# Reading a Binder Interface on a RICIN Domain

The binder covers a patch where strands and loops of the target meet. One part of this surface is acidic and offers backbone groups for hydrogen bonding; the other is lined with aromatic rings and a proline. The target is a RICIN domain-containing protein from unclassified Streptomyces, and the binder is a 63-residue minibinder. Structures and outcomes alike are computed here, never measured.

Target sequence: MTPGVTDAAVAAGPVRIRASRSGLCLSELADGDGALYLDECATAFPPMSLVPGASGTHRIQTDHPVAGIGCVGIINASKEAGARAGDDYCTPHDWIDFRIEAVPEAPGRQFRILPTHTGMCLTVAQDAVRLRTPVQQSPCTARDAEGQRFLIEPGT

Starting design: VKLAPKYQRGLQLIASHAKEEGLSDAERDALFAHFAARLAQVPKYSPAVIAEVRREYDELLRQ

Here is the predicted structure of the unmutated complex.
């Protein structure tokens, strides 16, 4: 199935990204280094926006109140499975670019989010009942599919 | 000077990329100019701080 990276259902602009199983939001920690975790959506930060990527992909731009504008990426442009996603410098290169694909077999409008430099999936390894579950990249597999599906909603 | 973690990682990454790809001096300067323009948007990163960061970039390029 061809990825739907240009799907009209994924509009540019402010967004909230939630793990589909738990409903918890992707967030930084207040005292953290920019790495992303699951957190309660009411306190999740920084504000995030989808913007066009360098090659017709997507970037997830952050507006951190202290550190300033950043982009979600795989920390250090790592190609390793298990590498953490985080709020990074918005480089002109594609290390912070994502493809976003609809998951047609899932209820509602759920998406996979794929770092373009590895072709893996953003993944949460733990259940919704665990705040601070890290966001990582891992191979896109049926075994891990539940943790690799996200809701991408208009932010406020 | 203490950069926020994302910028410290970003600095190391662009230097590493420049070396791995064998970028020219002009291309290396362009990478830093883009990075510096982003730092300049954050009020706490004064021109003096950015000059210090340039020296760190040059040092990373030599390693």
């Amino acid at each position: 199935m061809t990825p739907g990276v240009t799907d009209a259902a994924v509009a540019a602009g402010p967004v909230r990204i939630r793990a589909s199983r738990s409903g918890l939001c992707l967030s930084e920690l207040a005292d953290g280094d920019g790495a992303l975790y699951l957190d309660e959506c009411a306190t999740a930060f920084p504000p995030m926006s989808l913007v066009p990527g360098a090659s017709g992909t997507h970037r997830i731009q952050t507006d951190h109140p202290v550190a300033g504008i950043g982009c979600v990426g795989i920390i250090n442009a790592s190609k390793e499975a298990g590498a953490r996603a985080g709020d990074d410098y918005c480089t002109p290169h594609d290390w912070i670019d994502f493809r976003i694909e609809a998951v047609p077999e899932a209820p509602g409008r759920q998406f996979r989010i794929l770092p373009t430099h590895t072709g893996m999936c953003l993944t949460v390894a733990q259940d919704a009942v665990r705040l601070r579950t890290p966001v990582q990249q891992s191979p896109c597999t049926a075994r891990d599919a539940e943790g690799q599906r996200f809701l991408i909603e208009p932010g406020t | 000077v203490k950069l926020a973690p994302k910028y410290q990682r970003g600095l190391q990454l662009i230097a590493s990329h420049a070396k791995e790809e064998g970028l020219s001096d002009a291309e290396r300067d362009a990478l830093f100019a883009h990075f510096a323009a982003r730092l300049a948007q954050v009020p706490k990163y004064s021109p003096a701080v950015i000059a210090e960061v340039r020296r760190e970039y040059d040092e990373l390029l030599r390693q």

The target's acidic part holds Asp33, Asp87 and Asp88. On the binder's first helix, Lys6 forms a salt bridge with Asp87, and Arg9 forms one with Asp88. Further along that helix, Leu13 and His17 lie against target Trp95. On the second helix, His34, Phe35 and Arg38 gather around target Tyr89. Each trial mutates the parent, meaning the best design so far, and its mutations are carried forward only if the calculation favors them as a set.

## Trial 1: p.Tyr7Gln/p.Leu31Ala/p.Ala51Glu

p.Tyr7Gln/p.Leu31Ala/p.Ala51Glu is strongly disfavored by the calculation. In the parent, Tyr7 on helix 1 packs on target Tyr89, and its side chain hydrogen-bonds to the backbone of Ile69. Leu31 on helix 2 only grazes Tyr89 and His93, and Ala51 on helix 3 has no steady contact. The variant's predicted placement is too uncertain to read new contacts. Losing the aromatic ring at position 7 may contribute.

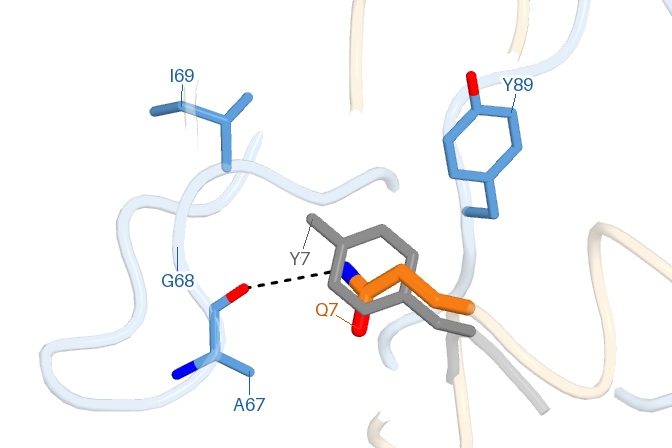
Close-up of p.Tyr7Gln near target Ala67, Gly68, Ile69 and Tyr89, with the old side chain gray, the new one orange and target residues blue. Throughout, dashed lines are the polar contacts of just the one model drawn; only those that persist from model to model count as bonds in the text.

## Trial 2: p.Pro5Ser/p.Lys6Ile/p.Val42Ile

The calculation strongly disfavors this set, and the parent stays. Pro5, early in helix 1, packs on target Asp33. Lys6 pairs with Asp87, hydrogen-bonds to the backbone of Gly68 and packs on Ala67, Gly70 and Asp88. Val42, in a loop, packs on Ala67. None of the replacements has a reliable modelled position. Isoleucine carries no charge to answer Asp87, a plausible part of the problem.

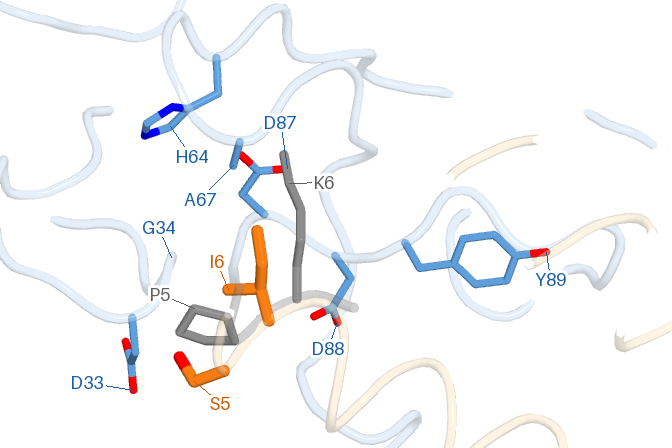
p.Lys6Ile and p.Pro5Ser, laid onto the parent's pose, near target Asp33, Ala67, Asp87 and Asp88.

## Trial 3: p.Lys6His/p.His17Tyr/p.Leu31Met

p.Lys6His/p.His17Tyr/p.Leu31Met is also strongly disfavored by the calculation. It alters Lys6 at the acidic patch, His17 where helix 1 packs on target His93 and Trp95, and Leu31 at its light contact with Tyr89 and His93. Again the model commits to no clear placement. Histidine is shorter than lysine and mostly neutral at physiological pH, so it is probably a weaker partner for Asp87. The other two mutations cannot be judged separately.

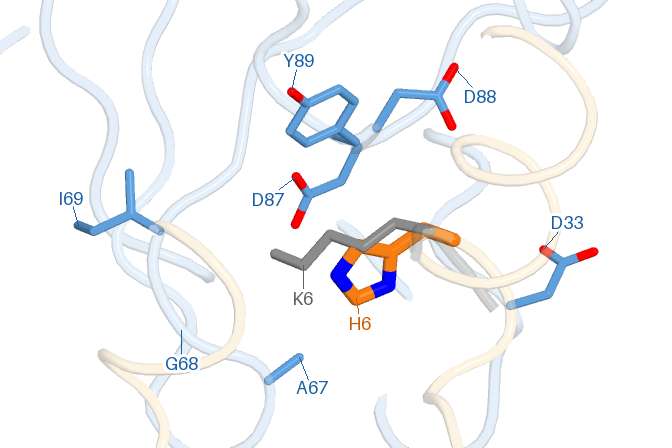
p.Lys6His, laid onto the parent's pose, near target Asp33, Gly68, Asp87 and Asp88.

## Trial 4: p.Tyr7Trp/p.Arg9Asn/p.Val42Trp

Taken together, these three mutations are strongly disfavored by the calculation. The parent's Arg9, on helix 1, forms a salt bridge with target Asp88, hydrogen-bonds to the backbone of Asp33 and Asp87, and packs on Ile75. Asparagine is shorter and neutral, which may leave Asp88 unanswered. Tryptophan replaces Tyr7 beside Tyr89 and Val42 beside Ala67, but with no dependable pose, neither effect can be separated out.

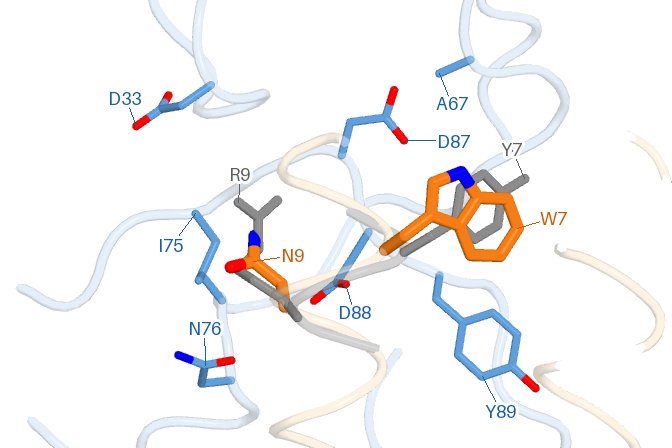
p.Arg9Asn and p.Tyr7Trp near target Asp33, Ile75, Asp88 and Tyr89.

## Trial 5: p.Lys6Ser/p.Tyr7Arg/p.Arg9Asn

p.Lys6Ser/p.Tyr7Arg/p.Arg9Asn meets the same verdict: strongly disfavored by the calculation. Three close neighbors on helix 1 change at once. Lys6 and Arg9 give up the side chains that pair with target Asp87 and Asp88, while Tyr7, which packs on Tyr89, becomes arginine. The variant's contacts cannot be trusted. The likely difficulty is the loss of both charged partners, which one new charge at position 7 does not evidently replace.

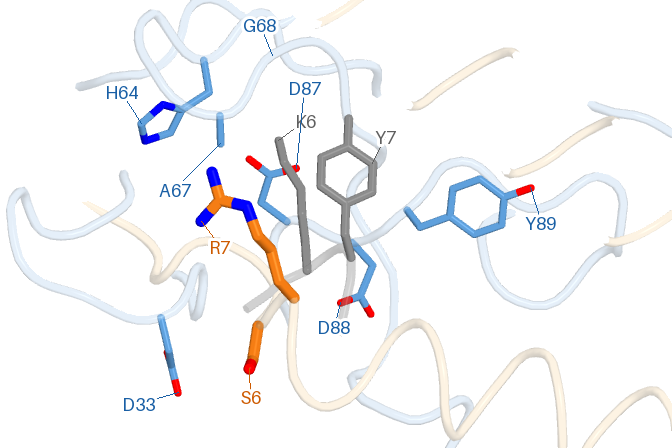
p.Lys6Ser and p.Tyr7Arg, laid onto the parent's pose, near target Gly68, Asp87, Asp88 and Tyr89.

## Trial 6: p.Gly10Pro/p.Phe35Ala/p.Arg38Ile

This combination is strongly disfavored by the calculation, leaving the parent unchanged. Gly10, within helix 1, lightly touches target Tyr89. On helix 2, Phe35 packs on that same tyrosine and hydrogen-bonds to it through the binder's backbone, while Arg38 packs there too. No firm placement emerges for the variant. Proline tends to disrupt the middle of a helix, so p.Gly10Pro may matter despite its slight contact.

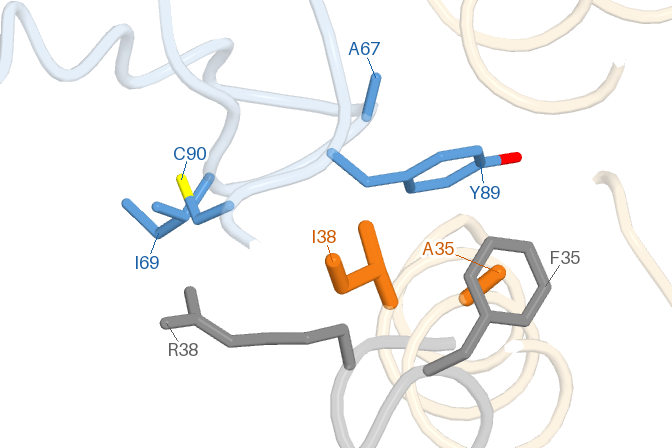
p.Arg38Ile and p.Phe35Ala near target Ala67, Ile69, Tyr89 and Cys90.

## Trial 7: p.Lys6Thr/p.Leu13Ser/p.Leu31Val

p.Lys6Thr/p.Leu13Ser/p.Leu31Val is strongly disfavored by the calculation. Lys6 loses its charge opposite target Asp87. Leu13, on helix 1, packs on Asn76, Ala77 and Trp95 in the parent, and Leu31 barely contributes. The new arrangement is left unresolved. Serine is small and polar, so it probably covers Trp95 less well than leucine, though the trial does not isolate that effect.

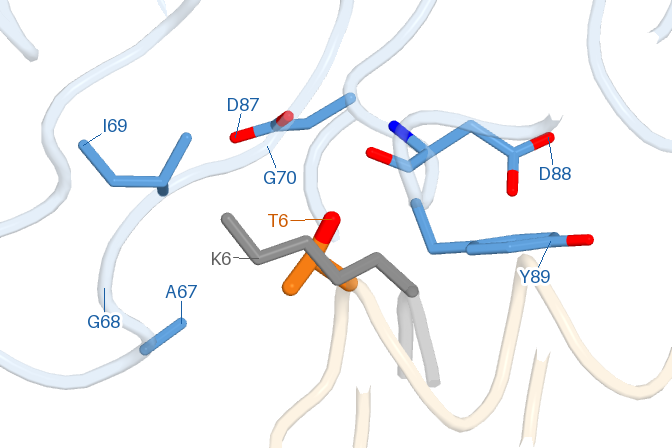
p.Lys6Thr near target Gly68, Gly70, Asp87 and Asp88.

## Trial 8: p.Ala4His/p.Pro5Met/p.Lys6Arg

The calculation strongly disfavors these three adjacent mutations. Ala4, in the loop before helix 1, only brushes target Ala67; Pro5 packs on Asp33; Lys6 pairs with Asp87. Arginine keeps the positive charge, so loss of charge cannot be the explanation. Without a confident pose, the contacts do not show which replacement causes trouble.

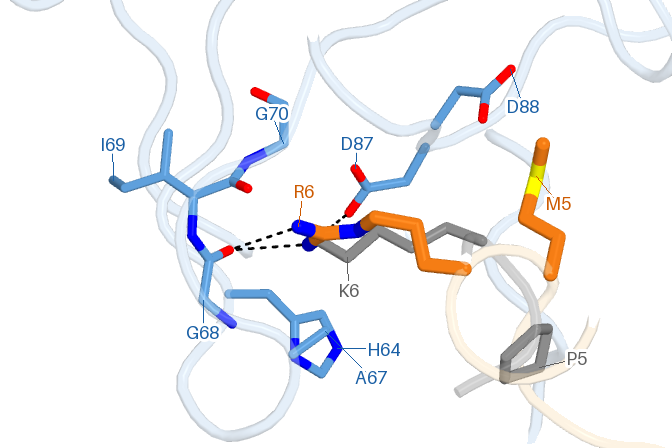
p.Lys6Arg and p.Pro5Met near target Gly68, Gly70, Asp87 and Asp88.

## Trial 9: p.Tyr7Leu/p.His34Ile/p.Phe35Trp

p.Tyr7Leu/p.His34Ile/p.Phe35Trp is strongly disfavored by the calculation. All three parent residues surround target Tyr89: Tyr7 packs on it, His34 packs on it and hydrogen-bonds to it while also touching Pro92, and Phe35 packs on it. The variant yields no settled interface. Leucine cannot make the side-chain hydrogen bond that Tyr7 makes to the backbone of Ile69, which may be one cost among several.

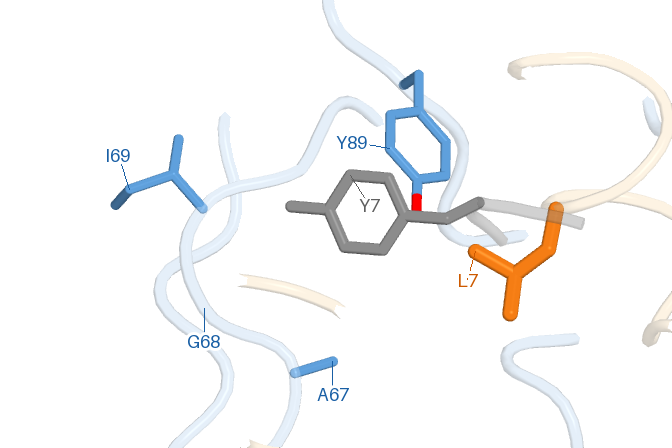
p.Tyr7Leu near target Ala67, Gly68, Ile69 and Tyr89.

## Trial 10: p.Tyr7Ile/p.His17Ile/p.Val42Trp

Once more the set is strongly disfavored by the calculation. Isoleucine replaces Tyr7 beside target Tyr89 and His17 beside His93 and Trp95, removing a ring at each place. Tryptophan replaces Val42, which packs on Ala67 from its loop. The modelled position is unreliable. Tryptophan is much bulkier than valine and may crowd the loop, but the three effects remain entangled.

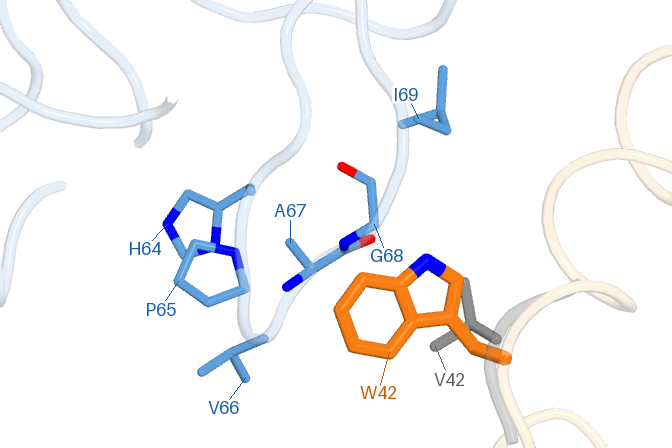
p.Val42Trp, laid onto the parent's pose, near target His64, Val66, Ala67 and Gly68.

## Trial 11: p.Lys6Arg/p.His17Asn/p.His34Thr

p.Lys6Arg/p.His17Asn/p.His34Thr is plainly disfavored by the calculation, and here the contacts can be read. Arg6 keeps the salt bridge with target Asp87 and adds one with Glu28, but loses the hydrogen bond to Gly68 and the packing on Gly70. Asn17 still packs on His93 and Trp95, and gains a hydrogen bond to His93. Thr34 barely meets Tyr89 and no longer covers Pro92. Threonine's smaller size may explain that last loss; the new polar contacts do not make up the difference.

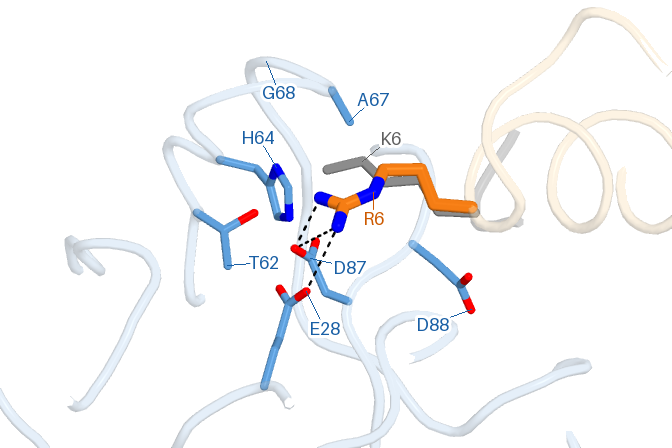
p.Lys6Arg near target Glu28, Gly68, Asp87 and Asp88.

## Trial 12: p.Ala15Val/p.His17Phe/p.Ala36Gly

p.Ala15Val/p.His17Phe/p.Ala36Gly is strongly disfavored by the calculation. Ala15 on helix 1 and Ala36 on helix 2 have no steady target contact, while His17 packs on target His93 and Trp95. Phenylalanine keeps a ring at position 17, yet the variant has no well-defined pose. Glycine tends to loosen helices, so p.Ala36Gly could act through the binder's own fold.

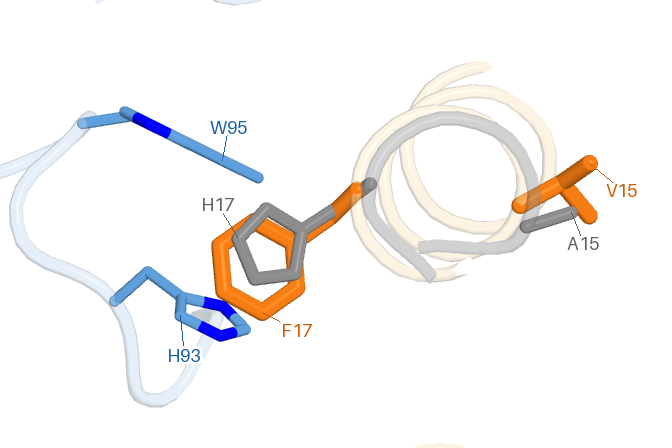
p.His17Phe and p.Ala15Val, laid onto the parent's pose, near target His93 and Trp95.

## Trial 13: p.Arg9Leu/p.Leu13Met/p.Lys44Arg

The verdict on this set is strongly disfavored by the calculation. Arg9 leaves the acidic patch, Leu13 changes where it packs on target Asn76, Ala77 and Trp95, and Lys44 changes in a loop that barely reaches Val66. The replacements' contacts stay undefined. Leucine cannot form Arg9's salt bridge with Asp88, a likely cost, whereas the other two swaps are chemically milder.

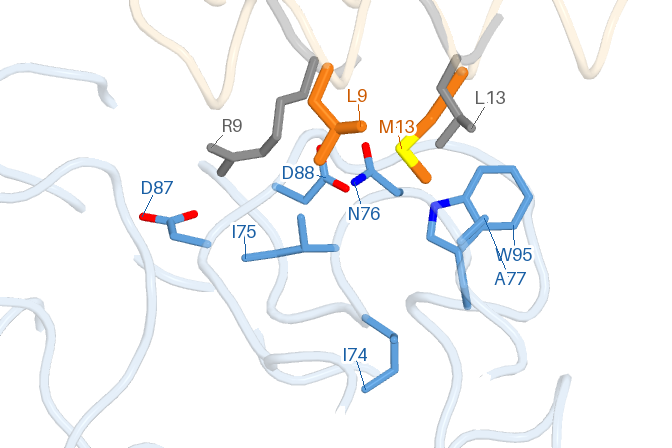
p.Arg9Leu and p.Leu13Met near target Ile75, Asn76, Asp88 and Trp95.

## Trial 14: p.Arg9Leu/p.Phe35Ser/p.Lys44Leu

p.Arg9Leu/p.Phe35Ser/p.Lys44Leu is strongly disfavored by the calculation. Arg9 is again replaced by neutral leucine, and Lys44 loses its charge near target Val66. On helix 2, Phe35 gives way to serine, which is small and polar and so probably a poor cover for Tyr89. The model finds no convincing placement, and the three contributions cannot be divided.

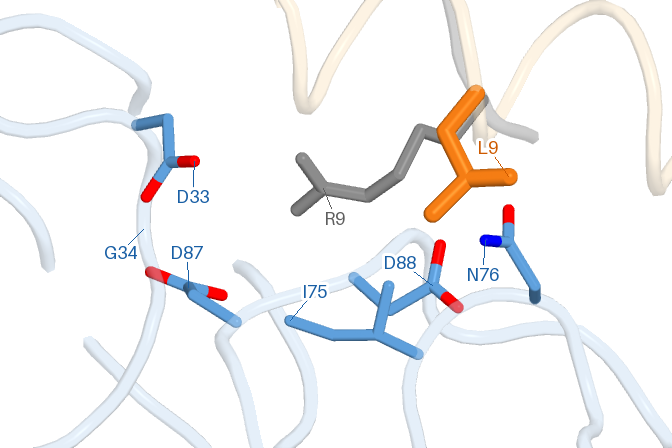
p.Arg9Leu near target Asp33, Ile75, Asp87 and Asp88.

## Trial 15: p.Leu13Met/p.Ile14Val/p.His17Lys

These helix 1 mutations are strongly disfavored by the calculation. Leu13 packs on target Asn76, Ala77 and Trp95; Ile14 just reaches Tyr89; His17 packs on His93 and Trp95. Methionine and valine are conservative replacements, whereas lysine exchanges a ring for a flexible charged chain. That exchange is a reasonable suspect, but the pose is too uncertain to confirm it.

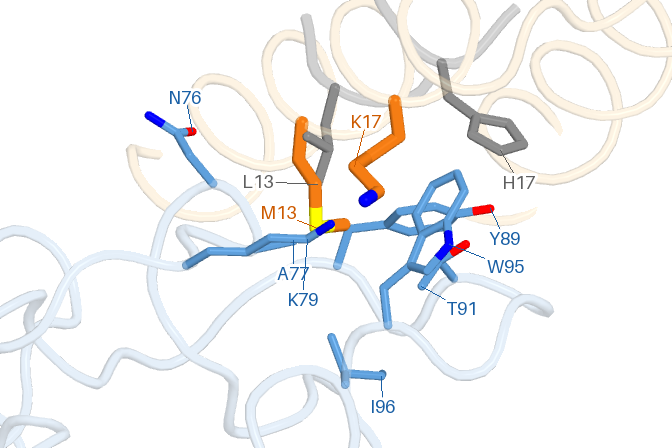
p.Leu13Met and p.His17Lys near target Asn76, Ala77, Tyr89 and Trp95.

## Trial 16: p.His17Tyr/p.His34Phe/p.Phe35Leu

p.His17Tyr/p.His34Phe/p.Phe35Leu is favored by the calculation, and all three mutations pass into the new parent. Tyr17 still packs on target His93 and Trp95. Phe34 keeps its hold on Pro92 but gives up the hydrogen bond and packing that His34 had with Tyr89. Leu35 preserves both the packing on Tyr89 and the backbone hydrogen bond. The contact list does not grow, so it does not fully explain the gain; a nonpolar ring suiting Pro92 is one possibility.

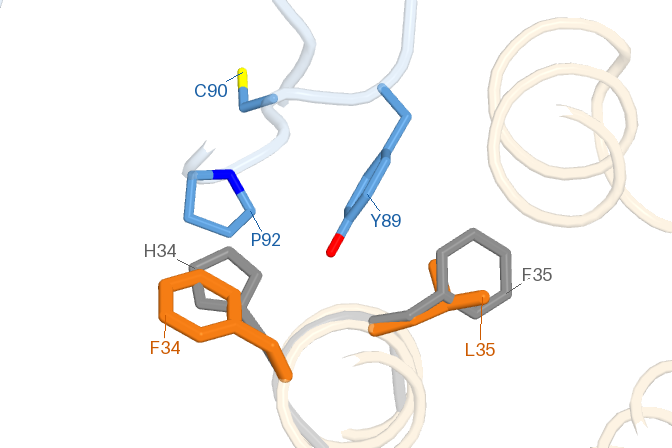
p.His34Phe and p.Phe35Leu near target Tyr89, Cys90 and Pro92.

## Trial 17: p.Ala4Phe/p.Tyr7Trp/p.Ser46Thr

Made on that new parent, p.Ala4Phe/p.Tyr7Trp/p.Ser46Thr is favored by the calculation and carried forward whole. Phe4 now packs on target Val66 and Ala67, where Ala4 made only light contact. Trp7 still packs on Tyr89, while its side-chain hydrogen bond moves from the backbone of Ile69 to that of Ala67. Residue 46, in a loop, has no steady contact before or after, and Arg38 loses its packing on Tyr89. The larger nonpolar surface of Phe4 probably helps, though no trial isolates it.

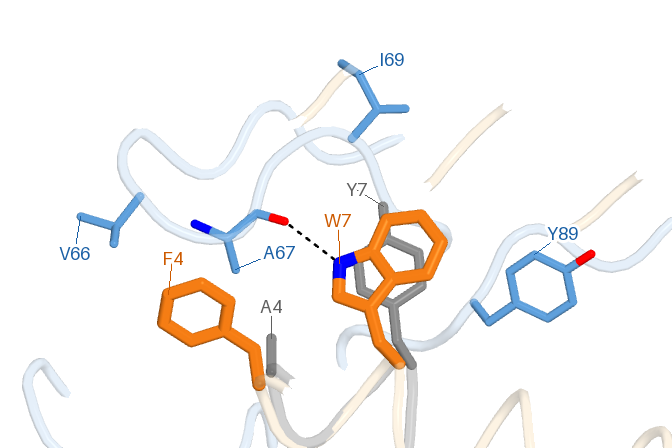
p.Tyr7Trp and p.Ala4Phe near target Val66, Ala67, Ile69 and Tyr89.

## Trial 18: p.Phe4Ser/p.Glu20Ala/p.Thr46Asp

p.Phe4Ser/p.Glu20Ala/p.Thr46Asp is strongly disfavored by the calculation relative to the updated parent. Phe4 packs on target Val66 and Ala67, whereas Glu20 on helix 1 and Thr46 in its loop have no steady contact. The variant's interface cannot be placed with confidence. Serine is probably too small and polar to cover the nonpolar pair that Phe4 meets.

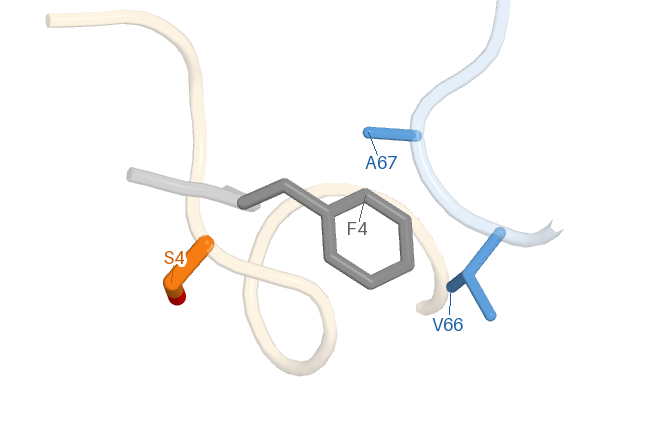
p.Phe4Ser near target Val66 and Ala67.

## Trial 19: p.Arg9Gln/p.Ile14Val/p.Val42Ile

The calculation strongly disfavors p.Arg9Gln/p.Ile14Val/p.Val42Ile. Arg9 holds the same contacts with target Asp33, Ile75, Asp87 and Asp88 as in the starting design. Ile14 lightly touches Tyr89, and Val42 now only skims Val66, Ala67 and Gly68. No trustworthy pose results. Glutamine can still hydrogen-bond but has no charge for Asp88, which may be the main cost.

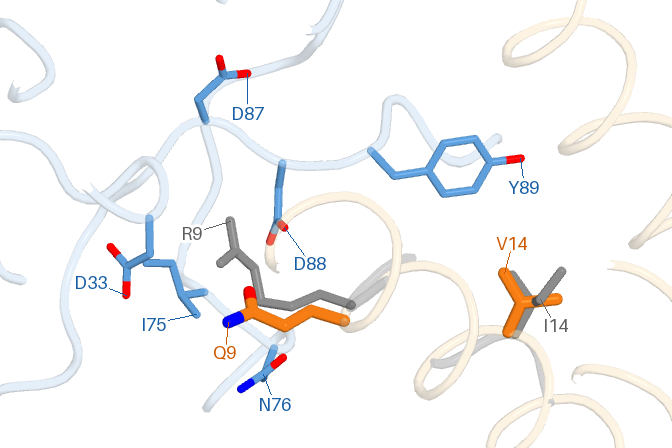
p.Arg9Gln and p.Ile14Val, laid onto the parent's pose, near target Asp33, Ile75, Asp88 and Tyr89.

## The final design

The overall best is the design from trial 17, strongly favored by the calculation over the starting design. It carries p.Ala4Phe/p.Tyr7Trp/p.His17Tyr/p.His34Phe/p.Phe35Leu/p.Ser46Thr.

Final design: VKLFPKWQRGLQLIASYAKEEGLSDAERDALFAFLAARLAQVPKYTPAVIAEVRREYDELLRQ

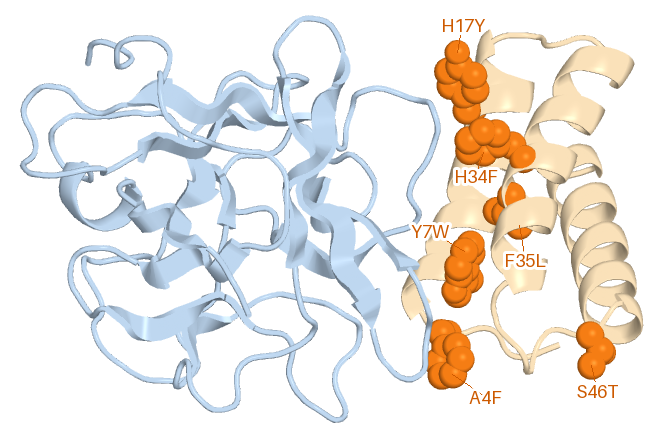
The whole final complex, with the target pale blue, the binder pale orange and the side chains that differ from the start shown as orange spheres.

## What this target wants from a binder

The predictions favor a positively charged start to helix 1. Arg9 answers target Asp88, and every replacement tried there is neutral and sits in a disfavored set. Lys6 answers Asp87; even arginine appears only in disfavored sets, so lysine is the safer choice, and charge alone may not be enough.

Between them, position 7 favors an aromatic side chain that can also hydrogen-bond. Tyrosine and tryptophan both serve in a parent, although tryptophan also appears in a disfavored set alongside the loss of Arg9. At position 4, phenylalanine suits target Val66 and Ala67, while serine there belongs to a disfavored set.

Toward the target's aromatic side, the predictions favor leucine at 13, tyrosine at 17, phenylalanine at 34 against Pro92, and leucine at 35 against Tyr89. Tyrosine at 17 has a mixed record, since it also appears in a disfavored set with p.Lys6His. At 42, valine is the safe choice; isoleucine and tryptophan occur only in disfavored sets.

What to avoid is neutralizing Lys6 or Arg9, placing small polar residues where nonpolar packing is needed, and putting proline within helix 1. Because mutations always come in threes, each of these lessons is a well-supported suspicion, not an isolated effect.